Q: A tryptophan sits among the charged loop residues of this site, on an AraC family transcriptional regulator from an unclassified Vibrio. How do changes to a minibinder play out there?

Target: METQLFKPSALAYKRVTGPYGENYELPCEQLYQWSEEKGVADSQWIFVYRDDPQVTSPQDCRTDICLLVPDDTEITGIVSKAHFDGGRYAFIRKVINDKSEYPLMWQQLLREAGKQFEWDDDRTCVCFELYHSYDMETHIADVSFCIAVK

Starting binder: RRRPLFDLGEEEYEARAREIKAQFLAIVREALREGWPPREVSRRLRAVLAEAGVRLNLLFVGRFAIDPLTGEAREEGVDDFMAVLANQYRQRQ

The two are predicted to dock like this:
């Protein structure tokens, strides 16, 4: 299983509270427009799912829709600021053609990484989806499914 | 007063891991008979790990024992989780 070392960076994000997959359009548009105003539109997008829906009620689930931005980026206005610790992540990258593939990829990642690496529970972003591309009409996405390892 | 699972020596770990596996299988089989929702299955599996003093993100046990598409409990997932648990034990020694 492949690993990647991420550089630390600033994290610019919008939080969505509610069932996963719902009400992302406006926060994504706001974050995109903000990124253009700040000159960081080329930044990497990650989606950090903070809660497990097997434990947390759907209405309380939190999604952080994030850009990994340069440290000197001014993060003000309607966008929140945090820190991305970087570090080593185990990952699987796949072109996703159907939304039913997402839970399967997460299960595969956790199984393979859990059998090979030590989990790193101390990171601020323990697991996330990194979007290399997303087609708004077809919903086809090139996604890396990532989990923090030591 | 139980020692945490990951603090045990290898022989004690193996004995306790066999007990944990048996508890997981019992939970999964009851879930299949009773039609428990995924949250209830996950809660019970996490309780077993918490009693064993495991500090791993307990969310992962439910992800192995529950079919991600149907939400049904799966006995096959217990073996996968026990392999993950054994690796996490080994990495911390």
């Amino acid at each position: 299983m492949e690993t990647q070392l991420f550089k630390p960076s600033a994290l610019a994000y919008k939080r969505v509270t509610g069932p996963y997959g719902e009400n992302y359009e406006l926060p994504c548009e706001q974050l995109y427009q903000w990124s253009e105003e700040k000159g960081v539109a080329d930044s990497q997008w990650i989606f950090v799912y903070r809660d497990d829906p097997q434990v947390t009620s759907p209405q309380d689930c939190r999604t952080d829709i994030c850009l990994l931005v340069p440290d000197d980026t001014e993060i003000t206005g309607i966008v929140s600021k945090a820190h991305f610790d970087g570090g080593r992540y185990a990952f699987i990258r796949k072109v996703i053609n159907d939304k039913s593939e997402y839970p399967l990829m997460w299960q595969q990642l956790l199984r393979e990484a859990g059998k090979q690496f030590e989990w790193d529970d101390d990171r601020t972003c323990v697991c996330f989806e990194l979007y290399h591309s997303y087609d708004m009409e077809t919903h086809i996405a090139d996604v890396s499914f990532c989990i923090a390892v030591k | 007063r139980r020692r945490p699972l990951f603090d045990l020596g290898e022989e004690e770990y193996e004995a306790r891991a066999r007990e944990i596996k048996a508890q997981f299988l019992a939970i999964v089989r009851e879930a299949l008979r009773e039609g428990w929702p995924p949250r209830e299955v996950s809660r019970r599996l996490r309780a077993v790990l918490a009693e064993a003093g495991v500090r791993l993100n307990l969310l992962f046990v439910g992800r192995f024992a529950i079919d991600p598409l149907t939400g049904e409990a799966r006995e096959e997932g217990v073996d996968d989780f026990m392999a993950v648990l054994a690796n996490q034990y080994r990495q911390r020694q």

A: Structures and outcomes here are all computed, and no binder has been made or assayed. Each mutant is compared with the template, the best design so far. Changed residues are the binder's, and the partners they touch are the target's.

Q: Take alanine in place of Ser42, lysine for Arg55, threonine for Ile66 and tyrosine for Asn87. Only Asn87, in helix 4, does much, hydrogen-bonding to the backbone of Gly114 and Phe117.

A: The mutant is a far poorer predicted binder. Tyr87 bonds to the Gln116 backbone instead, and Thr66 to Gln54. Losing the asparagine's bonds probably outweighs those gains.

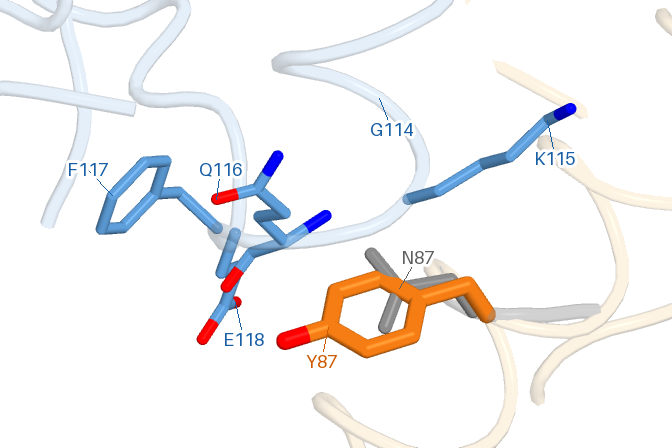
Tyrosine in place of Asn87 beside target Gly114 to Glu118, with the old side chain gray, the new orange and the target blue. Dashes in these pictures mark polar contacts in a single prediction; only those that persist from model to model count as bonds in the text.

Q: What about arginine in place of loop residue Asn57, which grazes Asp121, and leucine for Arg63 in helix 3, which pairs with Asp52 and touches Leu110?

A: This is predicted to stabilize the complex and becomes the template. Arg57 bonds to the backbone of Asp121 and Arg123, while Leu63 keeps only a main-chain bond to Gln107. The old salt bridge seems dispensable, though either change could explain the gain.

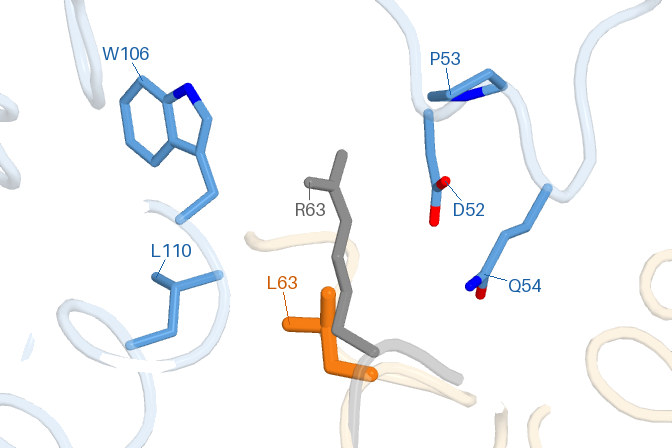
Leucine in place of Arg63, with target Asp52, Trp106 and Leu110.

Q: Suppose asparagine replaces Leu59, serine Pro68, histidine Gln91 and lysine Arg92. Leu59 brushes Asp52, Pro68 rests on Pro103 and Gln107, Gln91 bonds to the Gln116 backbone, and Arg92 pairs with Glu118.

A: Expect a weaker binder. Lys92 keeps the salt bridge but approaches Lys150, which may repel it. The Gln116 bond and the contact between position 68 and Gln107 also disappear.

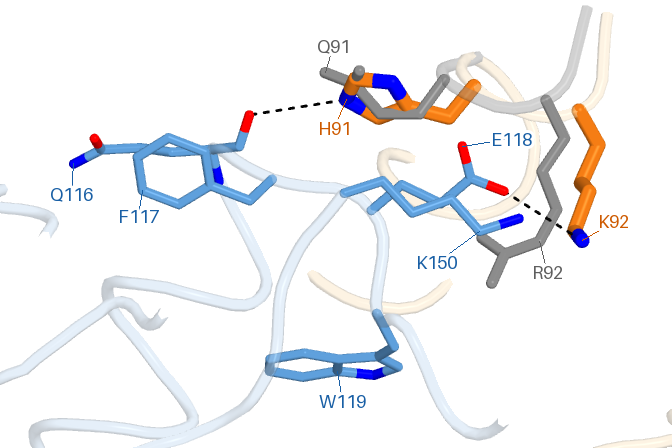
Histidine in place of Gln91 and lysine for Arg92, near target Gln116, Glu118 and Lys150.

Q: And glutamine in place of Arg39, isoleucine for Phe60, asparagine for Asp80 and arginine for Ala83? From helix 2, Arg39 bonds to the Pro53 and Thr56 backbone. Asp80 pairs with Lys115, Ala83 touches it, and Phe60 now has no steady partner.

A: The set is computed to be strongly unfavorable. Gln39 only skims the target, and the others make no lasting contact. Trading an acid for a base near Lys115 plausibly hurts.

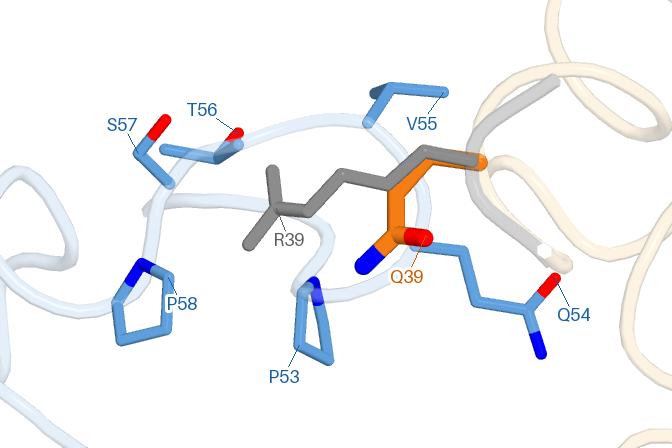
Glutamine in place of Arg39, beside target Pro53 to Pro58.

Q: How about phenylalanine in place of Leu56, a loop residue lying on Trp119, and arginine for Gln91, the Gln116 partner?

A: Predicted binding is essentially unchanged, so the template stays. Phe56 still covers Trp119 and Arg91 still bonds to Gln116, apparently preserving both roles.

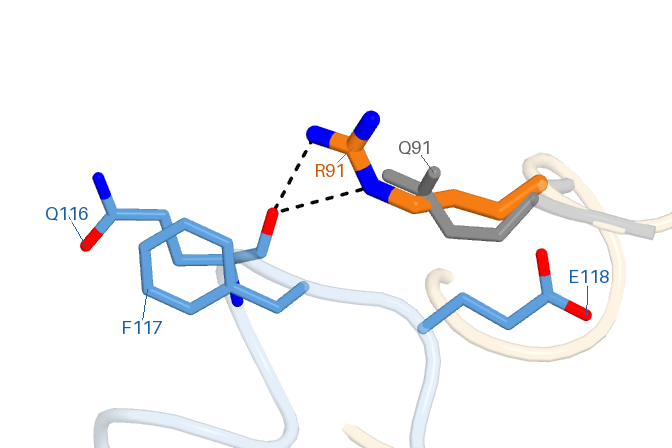
Arginine in place of Gln91, with target Gln116, Phe117 and Glu118.

Q: Consider valine in place of Leu56, phenylalanine for Leu59, tyrosine for Asn87 and methionine for Gln91. These meet Trp119, Asp52 faintly, and the backbone from Gly114 to Phe117.

A: They are predicted to destabilize the complex greatly. Val56 falls short of Trp119, Tyr87 again drops the asparagine's bonds, and Met91's side chain cannot donate one. Phe59's contact with Asp52 seems little compensation.

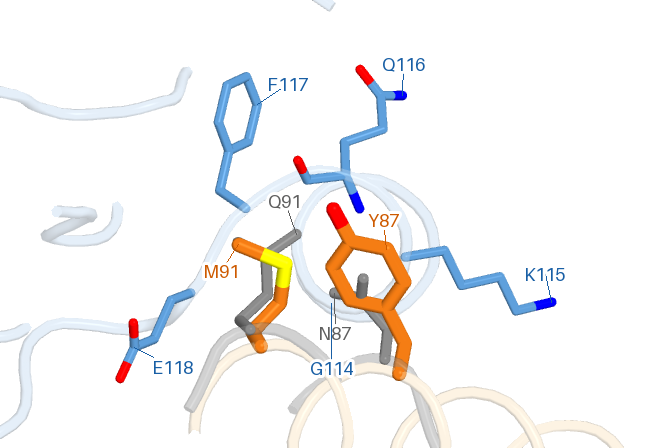
Tyrosine in place of Asn87 and methionine for Gln91, along target Gly114 to Glu118.

Q: In the loops, try phenylalanine in place of Arg57, valine for Leu59, methionine for Pro68 and histidine for Leu69. Arg57 bonds to Asp121 and Arg123, Leu59 grazes Asp52, and the other two cover Ser100, Pro103, Leu104 and Gln107.

A: That gives a poorer predicted binder. Phe57 shifts to Val126, the binder's Leu58 leaves Val126 and Ile147, and Met68 and His69 touch only Leu104. Thinner nonpolar packing may be responsible.

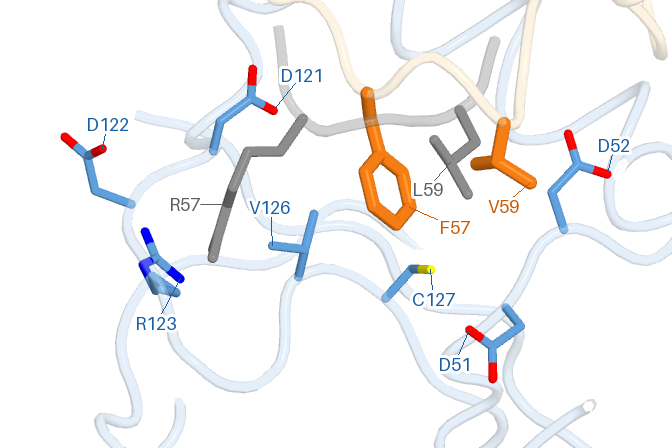
Phenylalanine in place of Arg57 and valine for Leu59, with target Asp52, Asp121 and Val126.

Q: What of tyrosine in place of Arg55, leucine for Phe60, methionine for Asn87 and asparagine for Gln91? The first two have little contact, while the others bond to the Gly114 to Phe117 backbone.

A: The result is computed to be unfavorable. Asn91 finds the Phe117 backbone, but Met87 merely rests on Gly114 and Lys115, again suggesting that the asparagine's bonds matter.

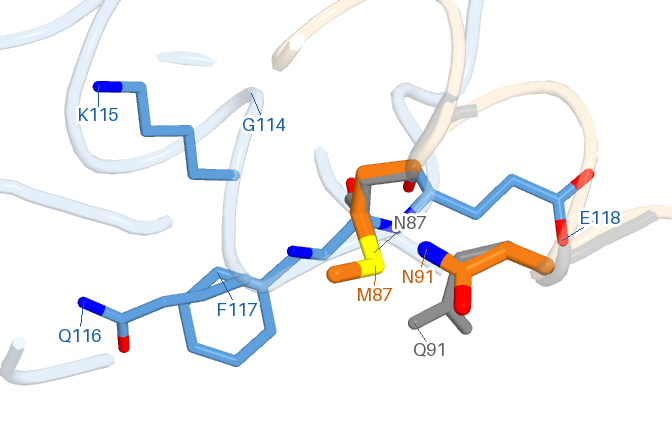
Methionine in place of Asn87 and asparagine for Gln91, beside target Gly114 to Glu118.

Q: Now methionine replaces Leu58, lysine Ala83, glutamate Gln91 and leucine Arg92. Leu58 sits against Trp119, Val126 and Ile147, Ala83 against Lys115, and the last two against Glu118.

A: A much weaker binder is expected. Met58 retains only Trp119, Lys83 crowds the like charge of Lys115, and Glu91 and Leu92 disengage. Mismatched charges probably compound the lost packing.

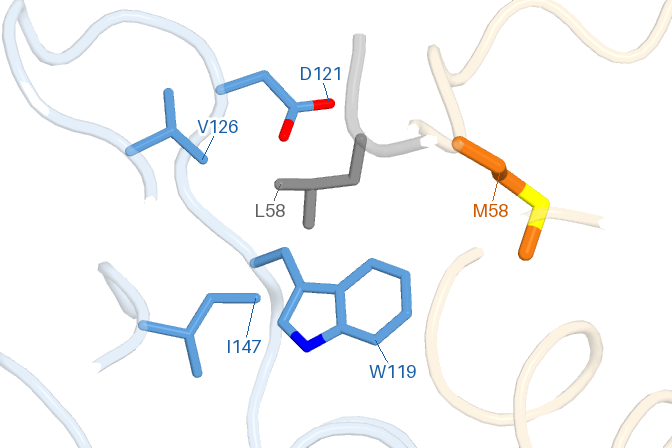
Methionine in place of Leu58, with target Trp119, Val126 and Ile147.

Q: What follows from tyrosine in place of Leu59, lysine for Pro68, glutamate for Val84 and tyrosine for Gln88? Leu59 skims Asp52, Pro68 meets Pro103, and Val84 meets Arg111 and Gly114. Gln88 bonds to the backbone of Gly114, Phe117 and Trp119.

A: This is a far poorer predicted binder, with a placement too uncertain to read contacts from. Tyrosine may be unable to reproduce the glutamine's bonding.

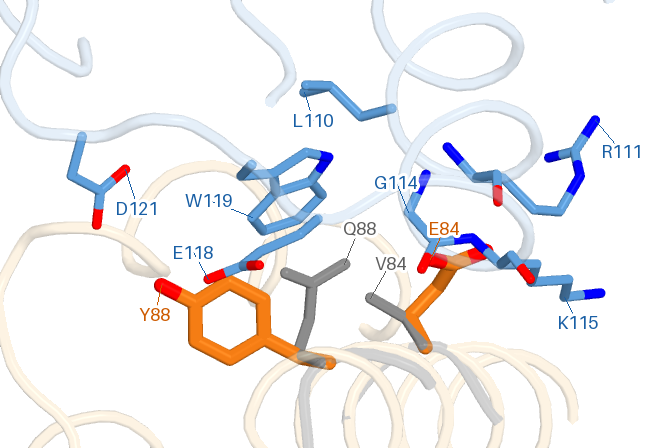
Tyrosine in place of Gln88 and glutamate for Val84, overlaid on the template's pose near target Gly114 and Trp119.

Q: Take asparagine in place of Arg46, phenylalanine for Leu63, tryptophan for Leu69 and methionine for Asn87. Their partners include Asp52, Gln107, Leu104 and Gly114, respectively.

A: The complex is predicted to be greatly destabilized. Phe63 adds Leu110 and Trp69 keeps its partners, but the Asp52 salt bridge and position 87's backbone bonds vanish, the likelier causes.

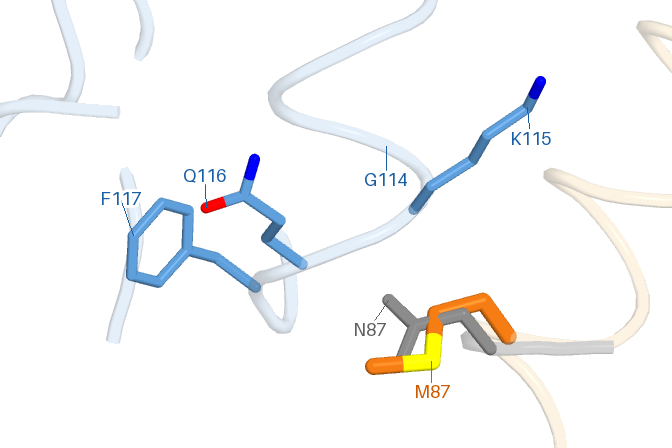
Methionine in place of Asn87, against target Gly114 to Phe117.

Q: And tryptophan in place of Arg39, methionine for Arg46, lysine for Arg57 and arginine for Gln88? All make polar links, including to Pro53, Asp52, Asp121 and Trp119, respectively.

A: Together they are computed to be very unfavorable. Lys57 keeps a main-chain bond to Asp121, but the other three make no polar links. Arg88 just leans on Glu118, perhaps too long for the glutamine's niche.

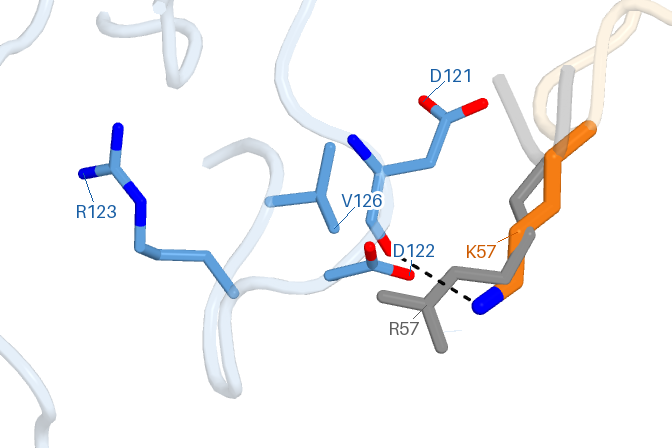
Lysine in place of Arg57, near target Asp121, Arg123 and Val126.

Q: What about alanine in place of Glu19, off the interface in helix 1, and proline for Arg57, which bonds to Asp121 and Arg123?

A: Expected binding hardly moves, and the template stands. Pro57 gives up those bonds and lies on Trp119, so they seem replaceable.

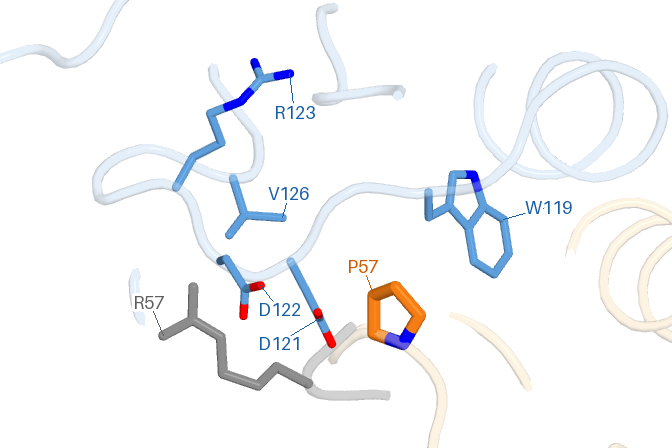
Proline in place of Arg57, with target Trp119, Asp121 and Arg123.

Q: Suppose tyrosine replaces Arg46, phenylalanine Leu56, asparagine Leu58 and isoleucine Leu59. Arg46 pairs with Asp52, which Leu59 grazes. Both other leucines touch Trp119, and Leu58 also Val126 and Ile147.

A: The mutant is expected to be a stronger binder and is now the template. Ile59 nestles against Leu110, Trp119, Val126 and Ile147, while Asn58 bonds to the Arg50 backbone. Tyr46 bonds to Asp52, Phe56 stays on Trp119, and the binder's Phe60 gains Tyr49, Asp51 and Pro53. The loop apparently fits better with position 59 filling the nonpolar patch, though no change is isolated.

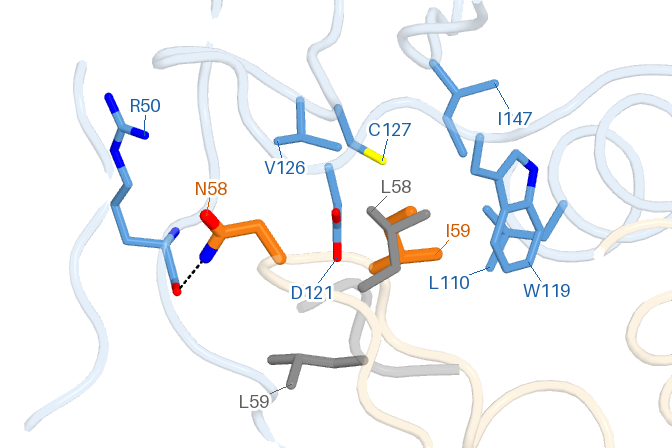
Asparagine in place of Leu58 and isoleucine for Leu59, with target Arg50, Leu110, Trp119, Val126 and Ile147.

Q: How about phenylalanine in place of Val61, asparagine for Ile66, histidine for Gln88 and asparagine for Arg92? Val61 touches Trp119, Ile66's main chain bonds to Gln107, Gln88 holds the target backbone, and Arg92 pairs with Glu118.

A: A far weaker binder is predicted. His88 keeps only the Trp119 bond, Asn92 reduces the salt bridge to a hydrogen bond, and the binder's Ile59 slips off Val126 and Ile147. Both helix and loop seem loosened.

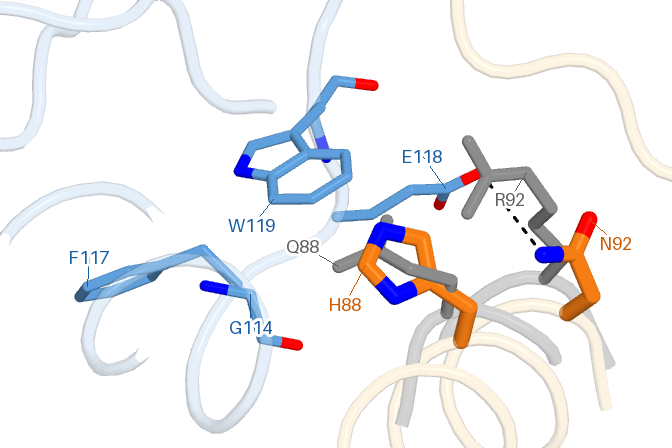
Histidine in place of Gln88 and asparagine for Arg92, near target Gly114, Glu118 and Trp119.

Q: Consider asparagine in place of Arg57, now paired with Asp122, and tryptophan for Phe64, which lies on Leu110 and Arg111.

A: These are predicted to destabilize the complex. Asn57 loses the salt bridge, and Trp64 exchanges Arg111 for Trp119. Since proline was tolerated at 57 earlier, the bulkier ring may share the blame.

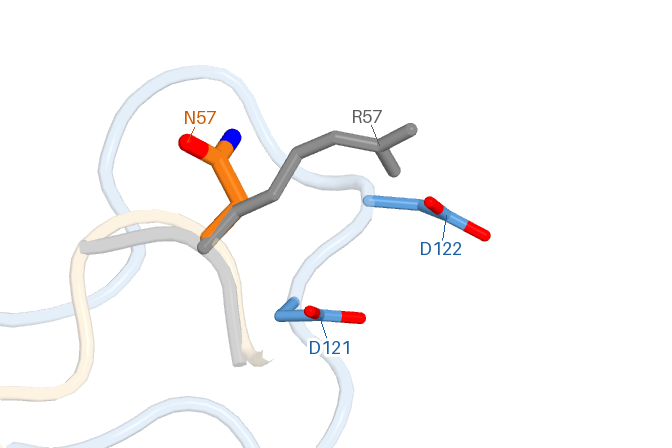
Asparagine in place of Arg57, beside target Asp121 and Asp122.

Q: Try serine in place of Asn58, tryptophan for Ile59, alanine for Gly62 and asparagine for Gln88. Asn58 bonds to Arg50, Ile59 fills the nonpolar patch, Gly62 brushes Gln54, and Gln88 bonds along the Trp119 loop.

A: The combination is computed to be highly unfavorable. Trp59 moves toward Trp106 and Cys127, Ser58 switches to Asp52, and the binder's Tyr46 loses its hold. Asn88 bonds only to Trp119. Tryptophan looks too large, and asparagine too short.

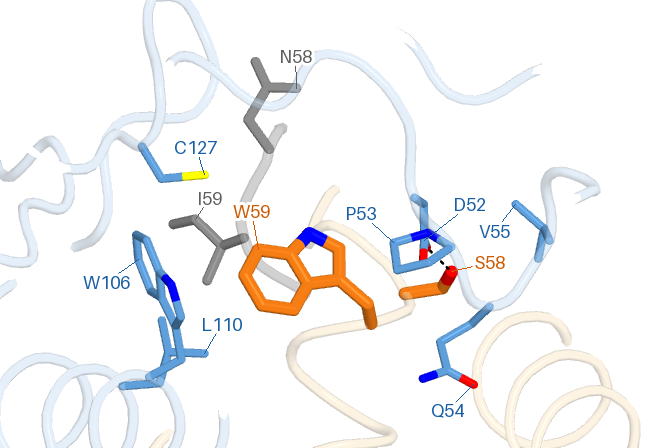
Tryptophan in place of Ile59 and serine for Asn58, with the old binder overlaid on the new pose near target Asp52, Trp106 and Leu110.

Q: And leucine in place of Arg39, tryptophan for Val61, isoleucine for Pro68 and lysine for Arg74? They touch Gln54, Trp119, the helix around Leu104 and, lightly, Gln107, respectively.

A: This makes a much poorer predicted binder. Leu39 and Trp61 keep their partners, but Ile68 and Lys74 detach. The binder's Ile59 leaves Trp119, possibly displaced by Trp61.

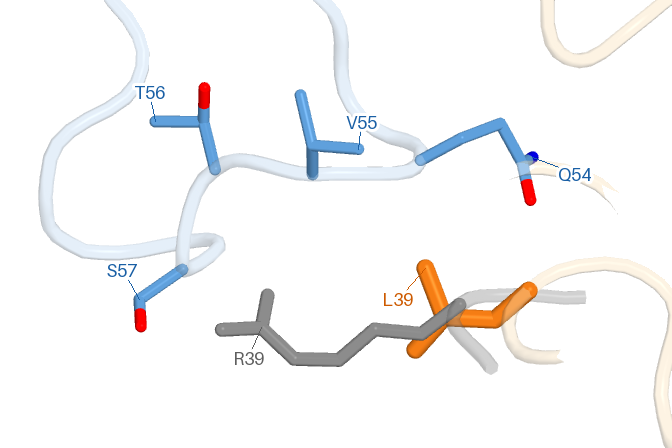
Leucine in place of Arg39, beside target Gln54 to Ser57.

Q: Which design is best overall?

A: The one carrying Tyr46, Phe56, Arg57, Asn58, Ile59 and Leu63. It is a far better predicted binder than the start, with a confidently modelled interface.

Final binder: RRRPLFDLGEEEYEARAREIKAQFLAIVREALREGWPPREVSRRLYAVLAEAGVRFRNIFVGLFAIDPLTGEAREEGVDDFMAVLANQYRQRQ

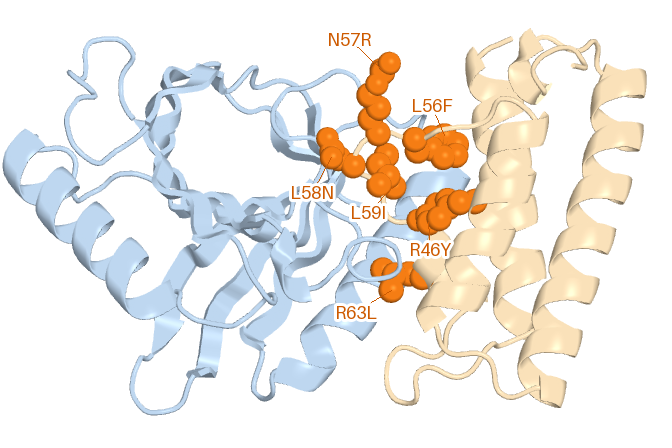
The whole final complex, target pale blue and binder pale orange, with side chains that differ from the start as orange spheres.

Q: So what does this target want?

A: The predictions favor nonpolar side chains around its Trp119: isoleucine at binder position 59, leucine or phenylalanine at 56, and valine at 61, with Phe64 on the target's Leu110 and Pro68 on its helix. They favor the amides of binder Asn87 and Gln88 against the exposed backbone from Gly114 to Trp119, and a long donor at 91. Binder Asp80 and Arg92 complement the target's Lys115 and Glu118, while Tyr46 and Asn58 bond near its Asp52.

They disfavor bulky rings at binder positions 59, 61 and 87, positive charge at 83, and any tried replacement of Gln88. Since changes always come in groups, these single-position preferences remain inferences.